# Shaping a nanobody against MqsR

The nanobody covers a face of the bacterial mRNA interferase MqsR made of strands, their connecting loops and part of a helix. This surface mixes basic and acidic side chains with nonpolar patches.

Target sequence: MAEYRLEDVRKAAQQLNIEYRGRKVQRDAANLGYEICDVADCLCQLTERDFKKTHYRAIGPPDDEYICRYTKVVFDKERVDELYVKFSLIDNYLVVELASFHLPQF

Starting binder: EVQLVESGGGLVQPGGSLRLSCAASGFTVSSHIMSWVRQAPGKGLEWIGRILRKFGSYYNPSLKSLVTISRDNSKNTLYLQMNSLRAEDTATYYCARYNDDVDDDSDNGYDNYYWGQGTTVTVSS

Computed backbone of the complex, before any changes:
Amino acid sequence: MAEYRLEDVRKAAQQLNIEYRGRKVQRDAANLGYEICDVADCLCQLTERDFKKTHYRAIGPPDDEYICRYTKVVFDKERVDELYVKFSLIDNYLVVELASFHLPQF
Amino acid sequence: EVQLVESGGGLVQPGGSLRLSCAASGFTVSSHIMSWVRQAPGKGLEWIGRILRKFGSYYNPSLKSLVTISRDNSKNTLYLQMNSLRAEDTATYYCARYNDDVDDDSDNGYDNYYWGQGTTVTVSS
Repeated sequence: MAEYRLEDVRKAAQQLNIEYRGRKVQRDAANLGYEICDVADCLCQLTERDFKKTHYRAIGPPDDEYICRYTKVVFDKERVDELYVKFSLIDNYLVVELASFHLPQF
Repeated sequence: EVQLVESGGGLVQPGGSLRLSCAASGFTVSSHIMSWVRQAPGKGLEWIGRILRKFGSYYNPSLKSLVTISRDNSKNTLYLQMNSLRAEDTATYYCARYNDDVDDDSDNGYDNYYWGQGTTVTVSS
């Protein structure tokens, strides 16, 4: 069971209330061709079946991990990306703190 | 070289207030998520809160009413304001910066942060 409700994730993402946790996640999204609105749209399309696990840490809030398939339109053609997405909801669930946004490893 | 130096700790009476400082060098504090964490004697680490780049601060719910995190960009310094201090707030207080070049995948969390050496606060009559 995920730590954060996807309804709350969608509300934050729809307002583009997304903070990249570090430079790596920002670069990873950019390298895939995802601007902030693309990242938000991906977050809004997550389903419970995409959920993998929750990461619990002593020095911060927990992060939920998803692996999902997202259809991106590139030059009027569809591209299906499989994405590793990890985040927490912070500030009373108003902001997505995005920890990971990249292709799955292995 | 990233360095974080905490200061402002000491002895304070219960009910008192204290402001801790974290002087940063090797990076600009406003460009990173910054955190305060504490460790009471013989206990594990306890997260206090974070200040984001563009969305303000958020806190451990158990501490939310007692603490405020802020920064002064002209001094490249992070602050922790603590009010209504109690004996259980006795701890070593650390500031930490998230490492930009990794995913936060570690189960222990320590490997993903740069840490200061800490400043000790003792709350005692």

All structures and outcomes here are model predictions, so experiments might show something different. Numbering is sequential along each chain and follows no antibody scheme. CDR1, CDR2 and CDR3 are the binder's recognition loops.

## Step 1: R to V at position 53

Problem: How does valine compare with arginine at this CDR2 position?

Solution: It is predicted to improve binding and is carried forward. Binder R53 lies against target E19, forms a salt bridge with it and hydrogen-bonds to the target's Y20 backbone. Valine keeps only a backbone hydrogen bond to E19, while the backbone of binder S57 gains one to target Y93. The smaller side chain may let the loop settle better.

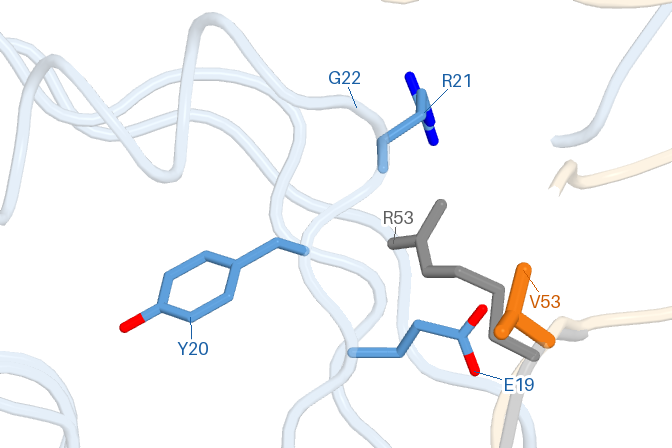
R to V at position 53, with the old side chain gray, the new one orange and target E19, Y20, R21 and G22 blue. Only one of the repeated predictions is pictured each time, with dashes for its possible hydrogen bonds; a bond that most other predictions lack is treated as absent in the text.

## Step 2: L to H at position 52, G to M at position 56, D to E at position 101

Problem: What follows from two CDR2 replacements plus a longer acid in CDR3?

Solution: The set is computed to be strongly unfavorable and is dropped. Binder H52 adds a hydrogen bond to target E97, M56 finds no lasting partner, and E101 pairs with target R23 as well as R27. However, binder V53 and K54 lose their backbone hydrogen bonds to target E19, suggesting that CDR2 is displaced.

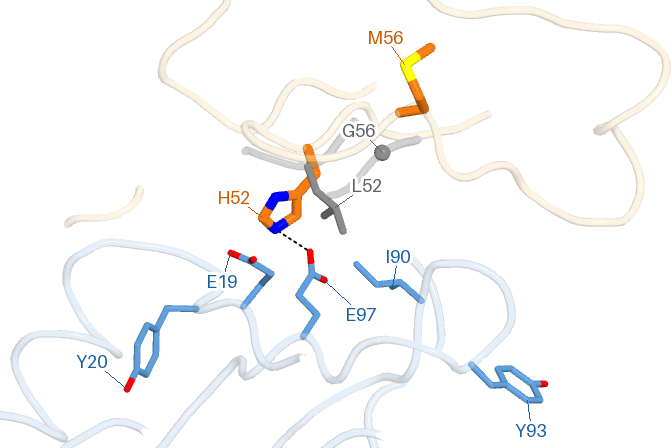
L to H at position 52 and G to M at position 56, with target E19, Y93 and E97.

## Step 3: F to K at position 55, Y to Q at position 98, D to W at position 104

Problem: What if aromatic residues in CDR2 and CDR3 turn polar while a CDR3 acid turns aromatic?

Solution: This is expected to reduce affinity sharply, so nothing is kept. Beforehand, binder F55 rests on target N17, E19 and V95, binder Y98 on target R21, and binder D104 pairs with target R21 and R57. The variant cannot be placed reliably, leaving its contacts and the cause unknown.

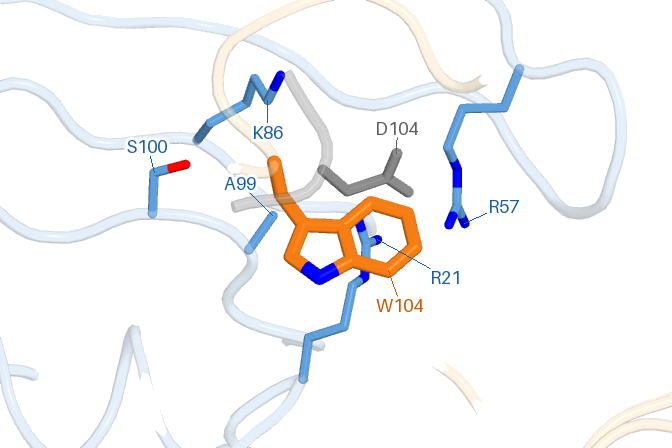
D to W at position 104, with target R21, R57 and K86.

## Step 4: D to L at position 104

Problem: How does a nonpolar leucine fare in place of this CDR3 acid?

Solution: Leucine is predicted to boost binding and joins V53 in the best design so far. Aspartate's salt bridges to target R21 and R57 disappear, as do its backbone hydrogen bonds to target R57 and K86, and leucine has no persistent contact at this stage. Relief of repulsion from nearby target D63 may outweigh those losses. Tryptophan also removes the charge in step 3, but with more bulk and other replacements.

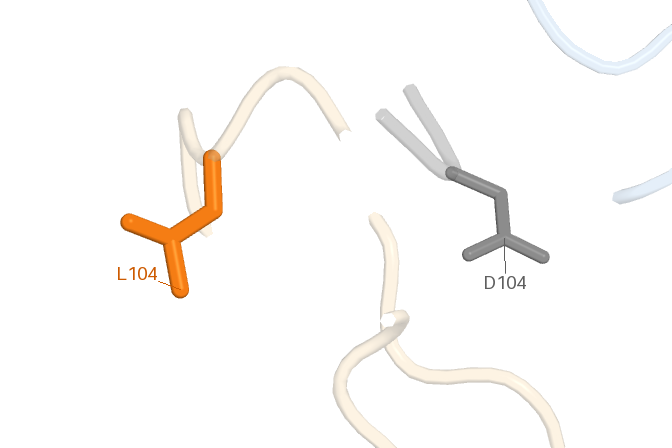
D to L at position 104, with the old binder overlaid on the new pose.

## Step 5: D to G at position 100

Problem: What happens when this CDR3 side chain is removed?

Solution: Removal is predicted to impair binding, and D100 stays. Its hydrogen bond to the target's R23 backbone gives way to one between the backbones of glycine and target K24. Binder R50, K54 and F55 also lose contacts. Glycine may loosen the loop, and it gives up a charge suited to this basic patch.

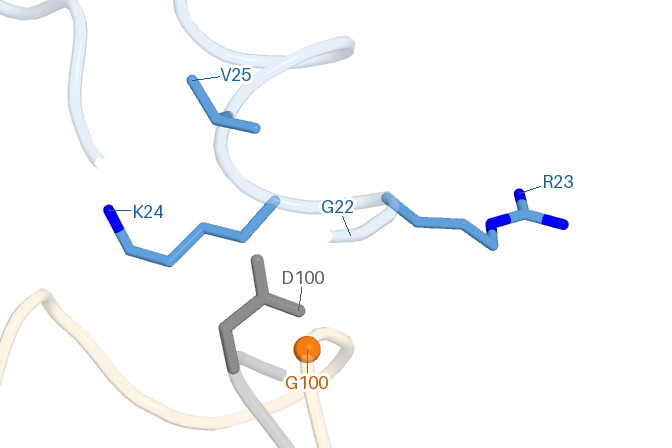
D to G at position 100, beside target G22, R23, K24 and V25.

## Step 6: V to E at position 102

Problem: What does another acid do in CDR3?

Solution: It is expected to reduce affinity greatly, so valine remains. Binder V102 only grazes target K24, and glutamate forms no stable pairing with that lysine. Binder F55 loses its backbone hydrogen bond to target E19. Extra charge may disturb an already acidic loop, though the local contacts do not explain so large an effect.

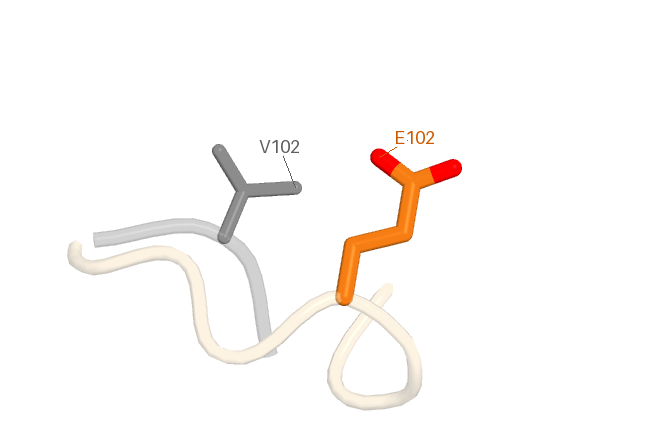
V to E at position 102 of the binder.

## Step 7: V to Y at position 53, F to I at position 55, V to T at position 102

Problem: What if CDR2 gains one ring and loses another while CDR3 gains a hydroxyl?

Solution: The combination is predicted to diminish binding severely and is discarded. In the best design so far, the backbones of binder V53 and F55 bond to target E19, F55 also lies against target N17, Y93 and V95, and binder V102 brushes target K24. No dependable arrangement emerges for the variant, and no single replacement can be blamed.

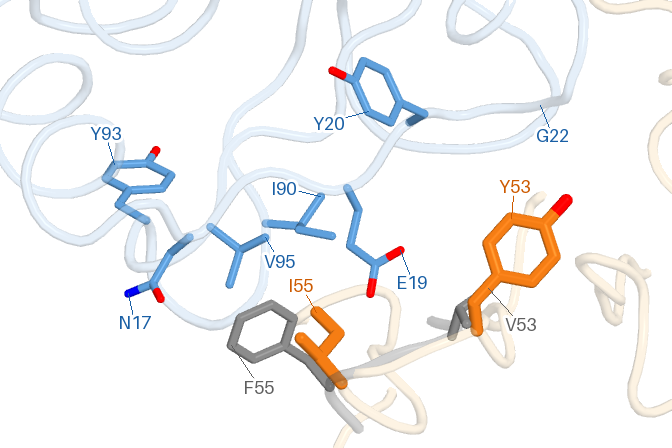
V to Y at position 53 and F to I at position 55, with target N17, E19, Y93 and V95.

## Step 8: S to Q at position 106

Problem: How does a longer polar side chain fare here in CDR3?

Solution: Glutamine is computed to be unfavorable, so serine stays. A glancing contact with target K86 becomes an equally faint one with target R57. Binder I33 and L52 gain packing, but binder F55 loses its backbone hydrogen bond to target E19, so the cost may be indirect.

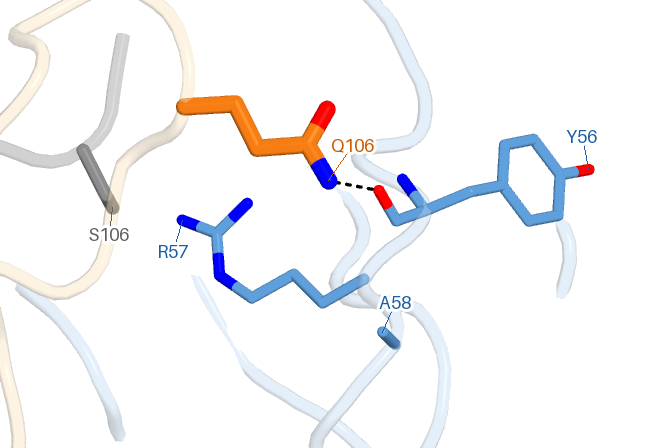
S to Q at position 106 near target Y56, R57 and A58, with the old binder overlaid on the new pose.

## Step 9: I to Q at position 33, K to R at position 54, Y to K at position 58

Problem: What comes of an amide in CDR1 and two basic replacements in CDR2?

Solution: Together they are predicted to impair binding heavily, and none is kept. Binder Q33 trades packing on target E97 for hydrogen bonds to target E19 and Y20, while binder R54 keeps only the backbone bond to E19. Binder K58 bonds to the target's L89 backbone but lacks tyrosine's hydrogen bond to E97. The new polar contacts apparently cannot make up for those lost.

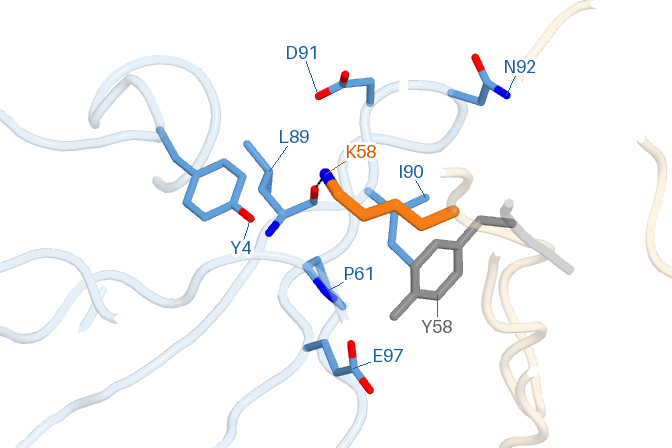
Y to K at position 58, with target P61, L89, I90 and E97.

## Step 10: Y to L at position 58, D to Y at position 105, D to M at position 107

Problem: How do less polar residues in CDR2 and CDR3 affect the design?

Solution: They are expected to reduce affinity substantially and are set aside. Binder L58 still touches target P61 and I90 but has no hydroxyl for target E97. Binder D105 engages target Y84, K86 and H102, whereas Y105 merely skims target K24. Binder M107 loses aspartate's faint contacts with target K53 and H55. Losing the K86 salt bridge and the E97 hydrogen bond plausibly contributes.

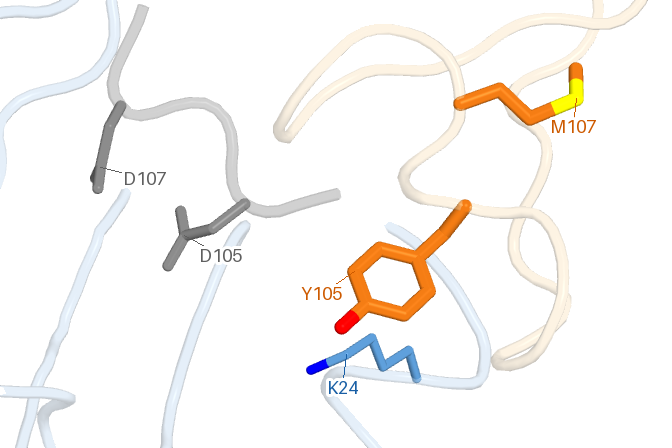
D to Y at position 105 and D to M at position 107, with target K24 and the old binder overlaid on the new pose.

## Step 11: D to K at position 100

Problem: What does reversing this CDR3 charge do?

Solution: Reversal is computed to be highly unfavorable, and D100 is retained. Lysine lies along target G22 and R23 and, like glycine, swaps the hydrogen bond to R23 for a backbone bond to target K24. Binder F55 and S57 lose hold of target Y93. With glycine's result, this suggests that the basic patch prefers an acid and repels a positive charge.

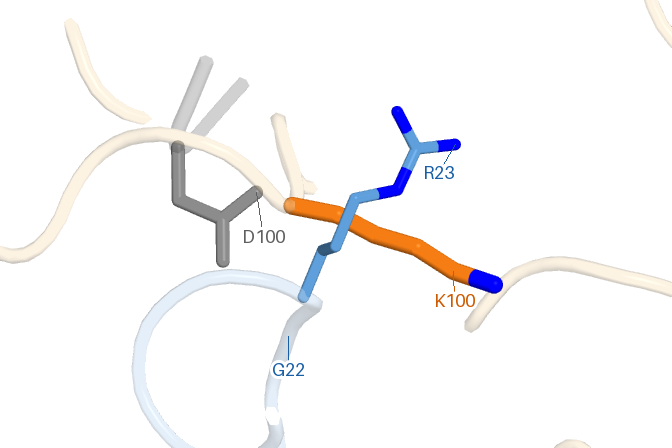
D to K at position 100 near target G22 and R23, with the old binder overlaid on the new pose.

## Step 12: F to S at position 55

Problem: How does a small polar residue compare with this CDR2 ring?

Solution: Serine is predicted to diminish binding sharply, so F55 stays. The backbone hydrogen bond to target E19 survives, but packing against target N17, E19, Y93 and V95 disappears. The broad ring probably fills a surface that serine cannot span.

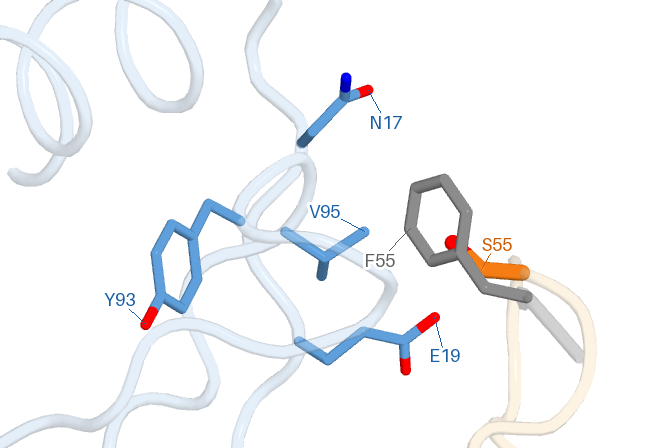
F to S at position 55, with target N17, E19, Y93 and V95.

## Step 13: S to A at position 57, G to D at position 109, Y to V at position 110

Problem: What if CDR2 sheds a hydroxyl while CDR3 gains an acid and loses a ring?

Solution: The set is expected to enhance affinity, and all three replacements are carried forward. Binder A57 preserves the backbone hydrogen bond to target Y93, and binder V110, like the tyrosine before it, has no regular partner. Where glycine makes no lasting contact, binder D109 forms a salt bridge with target R57, which also gains a bond from the binder's S106 backbone. That pairing is a plausible cause, but it is not tested alone.

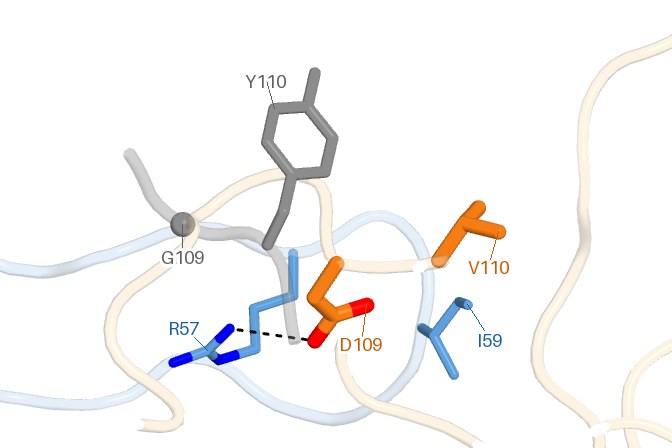
G to D at position 109 and Y to V at position 110, with target R57 and I59 and the old binder overlaid on the new pose.

## Step 14: Y to G at position 58

Problem: What results from removing this CDR2 side chain?

Solution: Glycine is predicted to impair binding and is not adopted. Binder Y58 covers target P61 and I90 and hydrogen-bonds to target E97, whereas glycine hardly reaches I90. Binder R50 and L52 pick up some of that packing, which may cushion the loss.

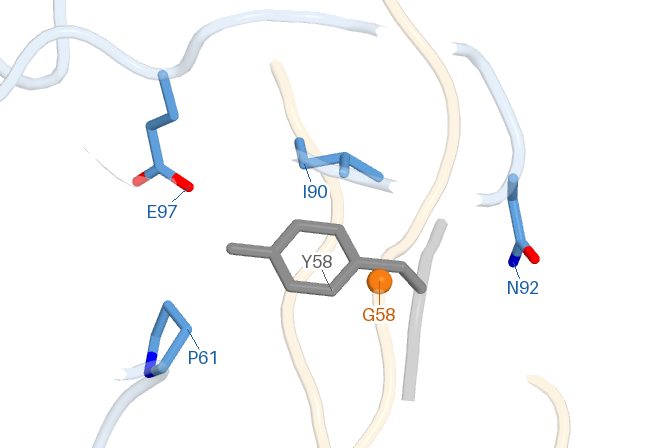
Y to G at position 58, with target P61, I90, N92 and E97.

## Step 15: L to H at position 52

Problem: How does this CDR2 histidine fare on its own?

Solution: It is computed to be strongly unfavorable, so leucine remains. Binder L52 rests on target E19 and Y93, while histidine exchanges Y93 for target I90 and E97. Binder F55 also loses its Y93 contact and backbone bond to E19. The polar ring may unseat CDR2, which would fit step 2 as well.

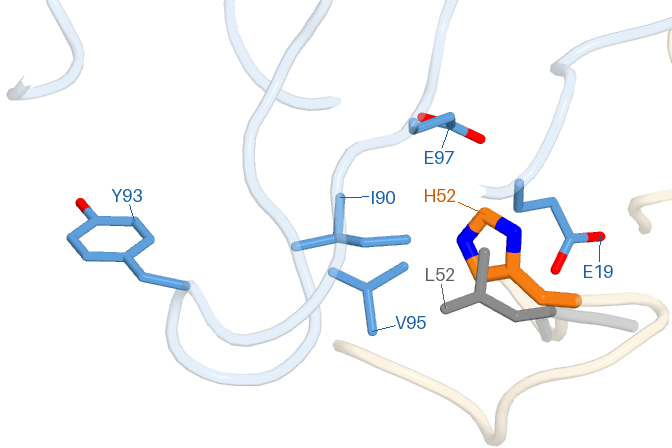
L to H at position 52, with target E19, I90, Y93 and E97.

## Step 16: H to Y at position 32

Problem: What does a larger ring do in CDR1?

Solution: Predicted binding is essentially unchanged, and H32 stays. Histidine has no consistent contact, and tyrosine only brushes target R23. Binder Y98 loses a hydrogen bond to target E97 without evident cost.

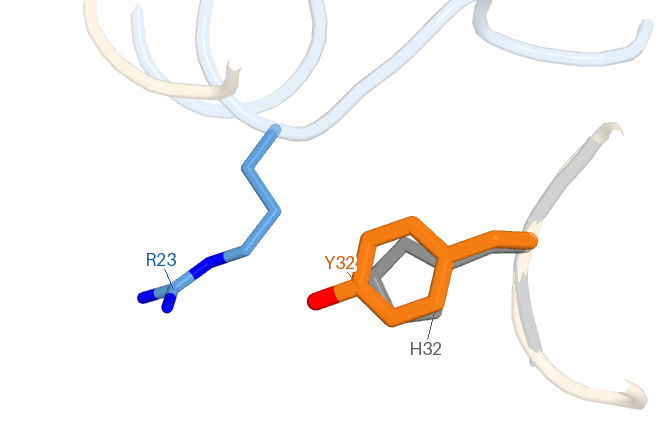
H to Y at position 32, beside target R23.

## What MqsR wants from a binder

The overall best design comes from step 13. It carries the new residues V53, A57, L104, D109 and V110, which together are predicted to improve binding greatly over the start.

Final binder: EVQLVESGGGLVQPGGSLRLSCAASGFTVSSHIMSWVRQAPGKGLEWIGRILVKFGAYYNPSLKSLVTISRDNSKNTLYLQMNSLRAEDTATYYCARYNDDVDLDSDNDVDNYYWGQGTTVTVSS

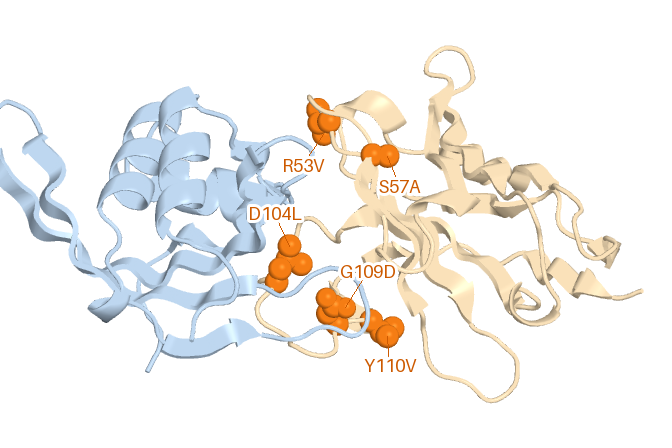
The final complex, with the target pale blue, the binder pale orange and side chains that differ from the start as orange spheres.

The predictions favor a CDR2 whose backbone bonds to target E19 and Y93, with leucine at position 52, a compact valine at 53 and an aromatic ring at 55. Tyrosine at 58 offers both a ring for target P61 and I90 and a hydroxyl for target E97. Binder I33, R50 and Y98 also meet E97, while binder W47, Y113 and W115 cover the nonpolar target I59.

In CDR3, they favor selectively placed acids: binder D100 by target R23 and, on the weaker evidence of combined replacements, binder D105 by target K86 and binder D109 by target R57. At position 104 they prefer leucine, which in the final complex rests on target R21, over an acid close to target D63.

They argue against histidine at binder position 52, serine at 55, glycine at 58, glycine or lysine at 100, glutamate at 102 and glutamine at 106. Many of these variants add contacts while eroding CDR2's hold on target E19 and Y93, and the predictions favor keeping that hold intact.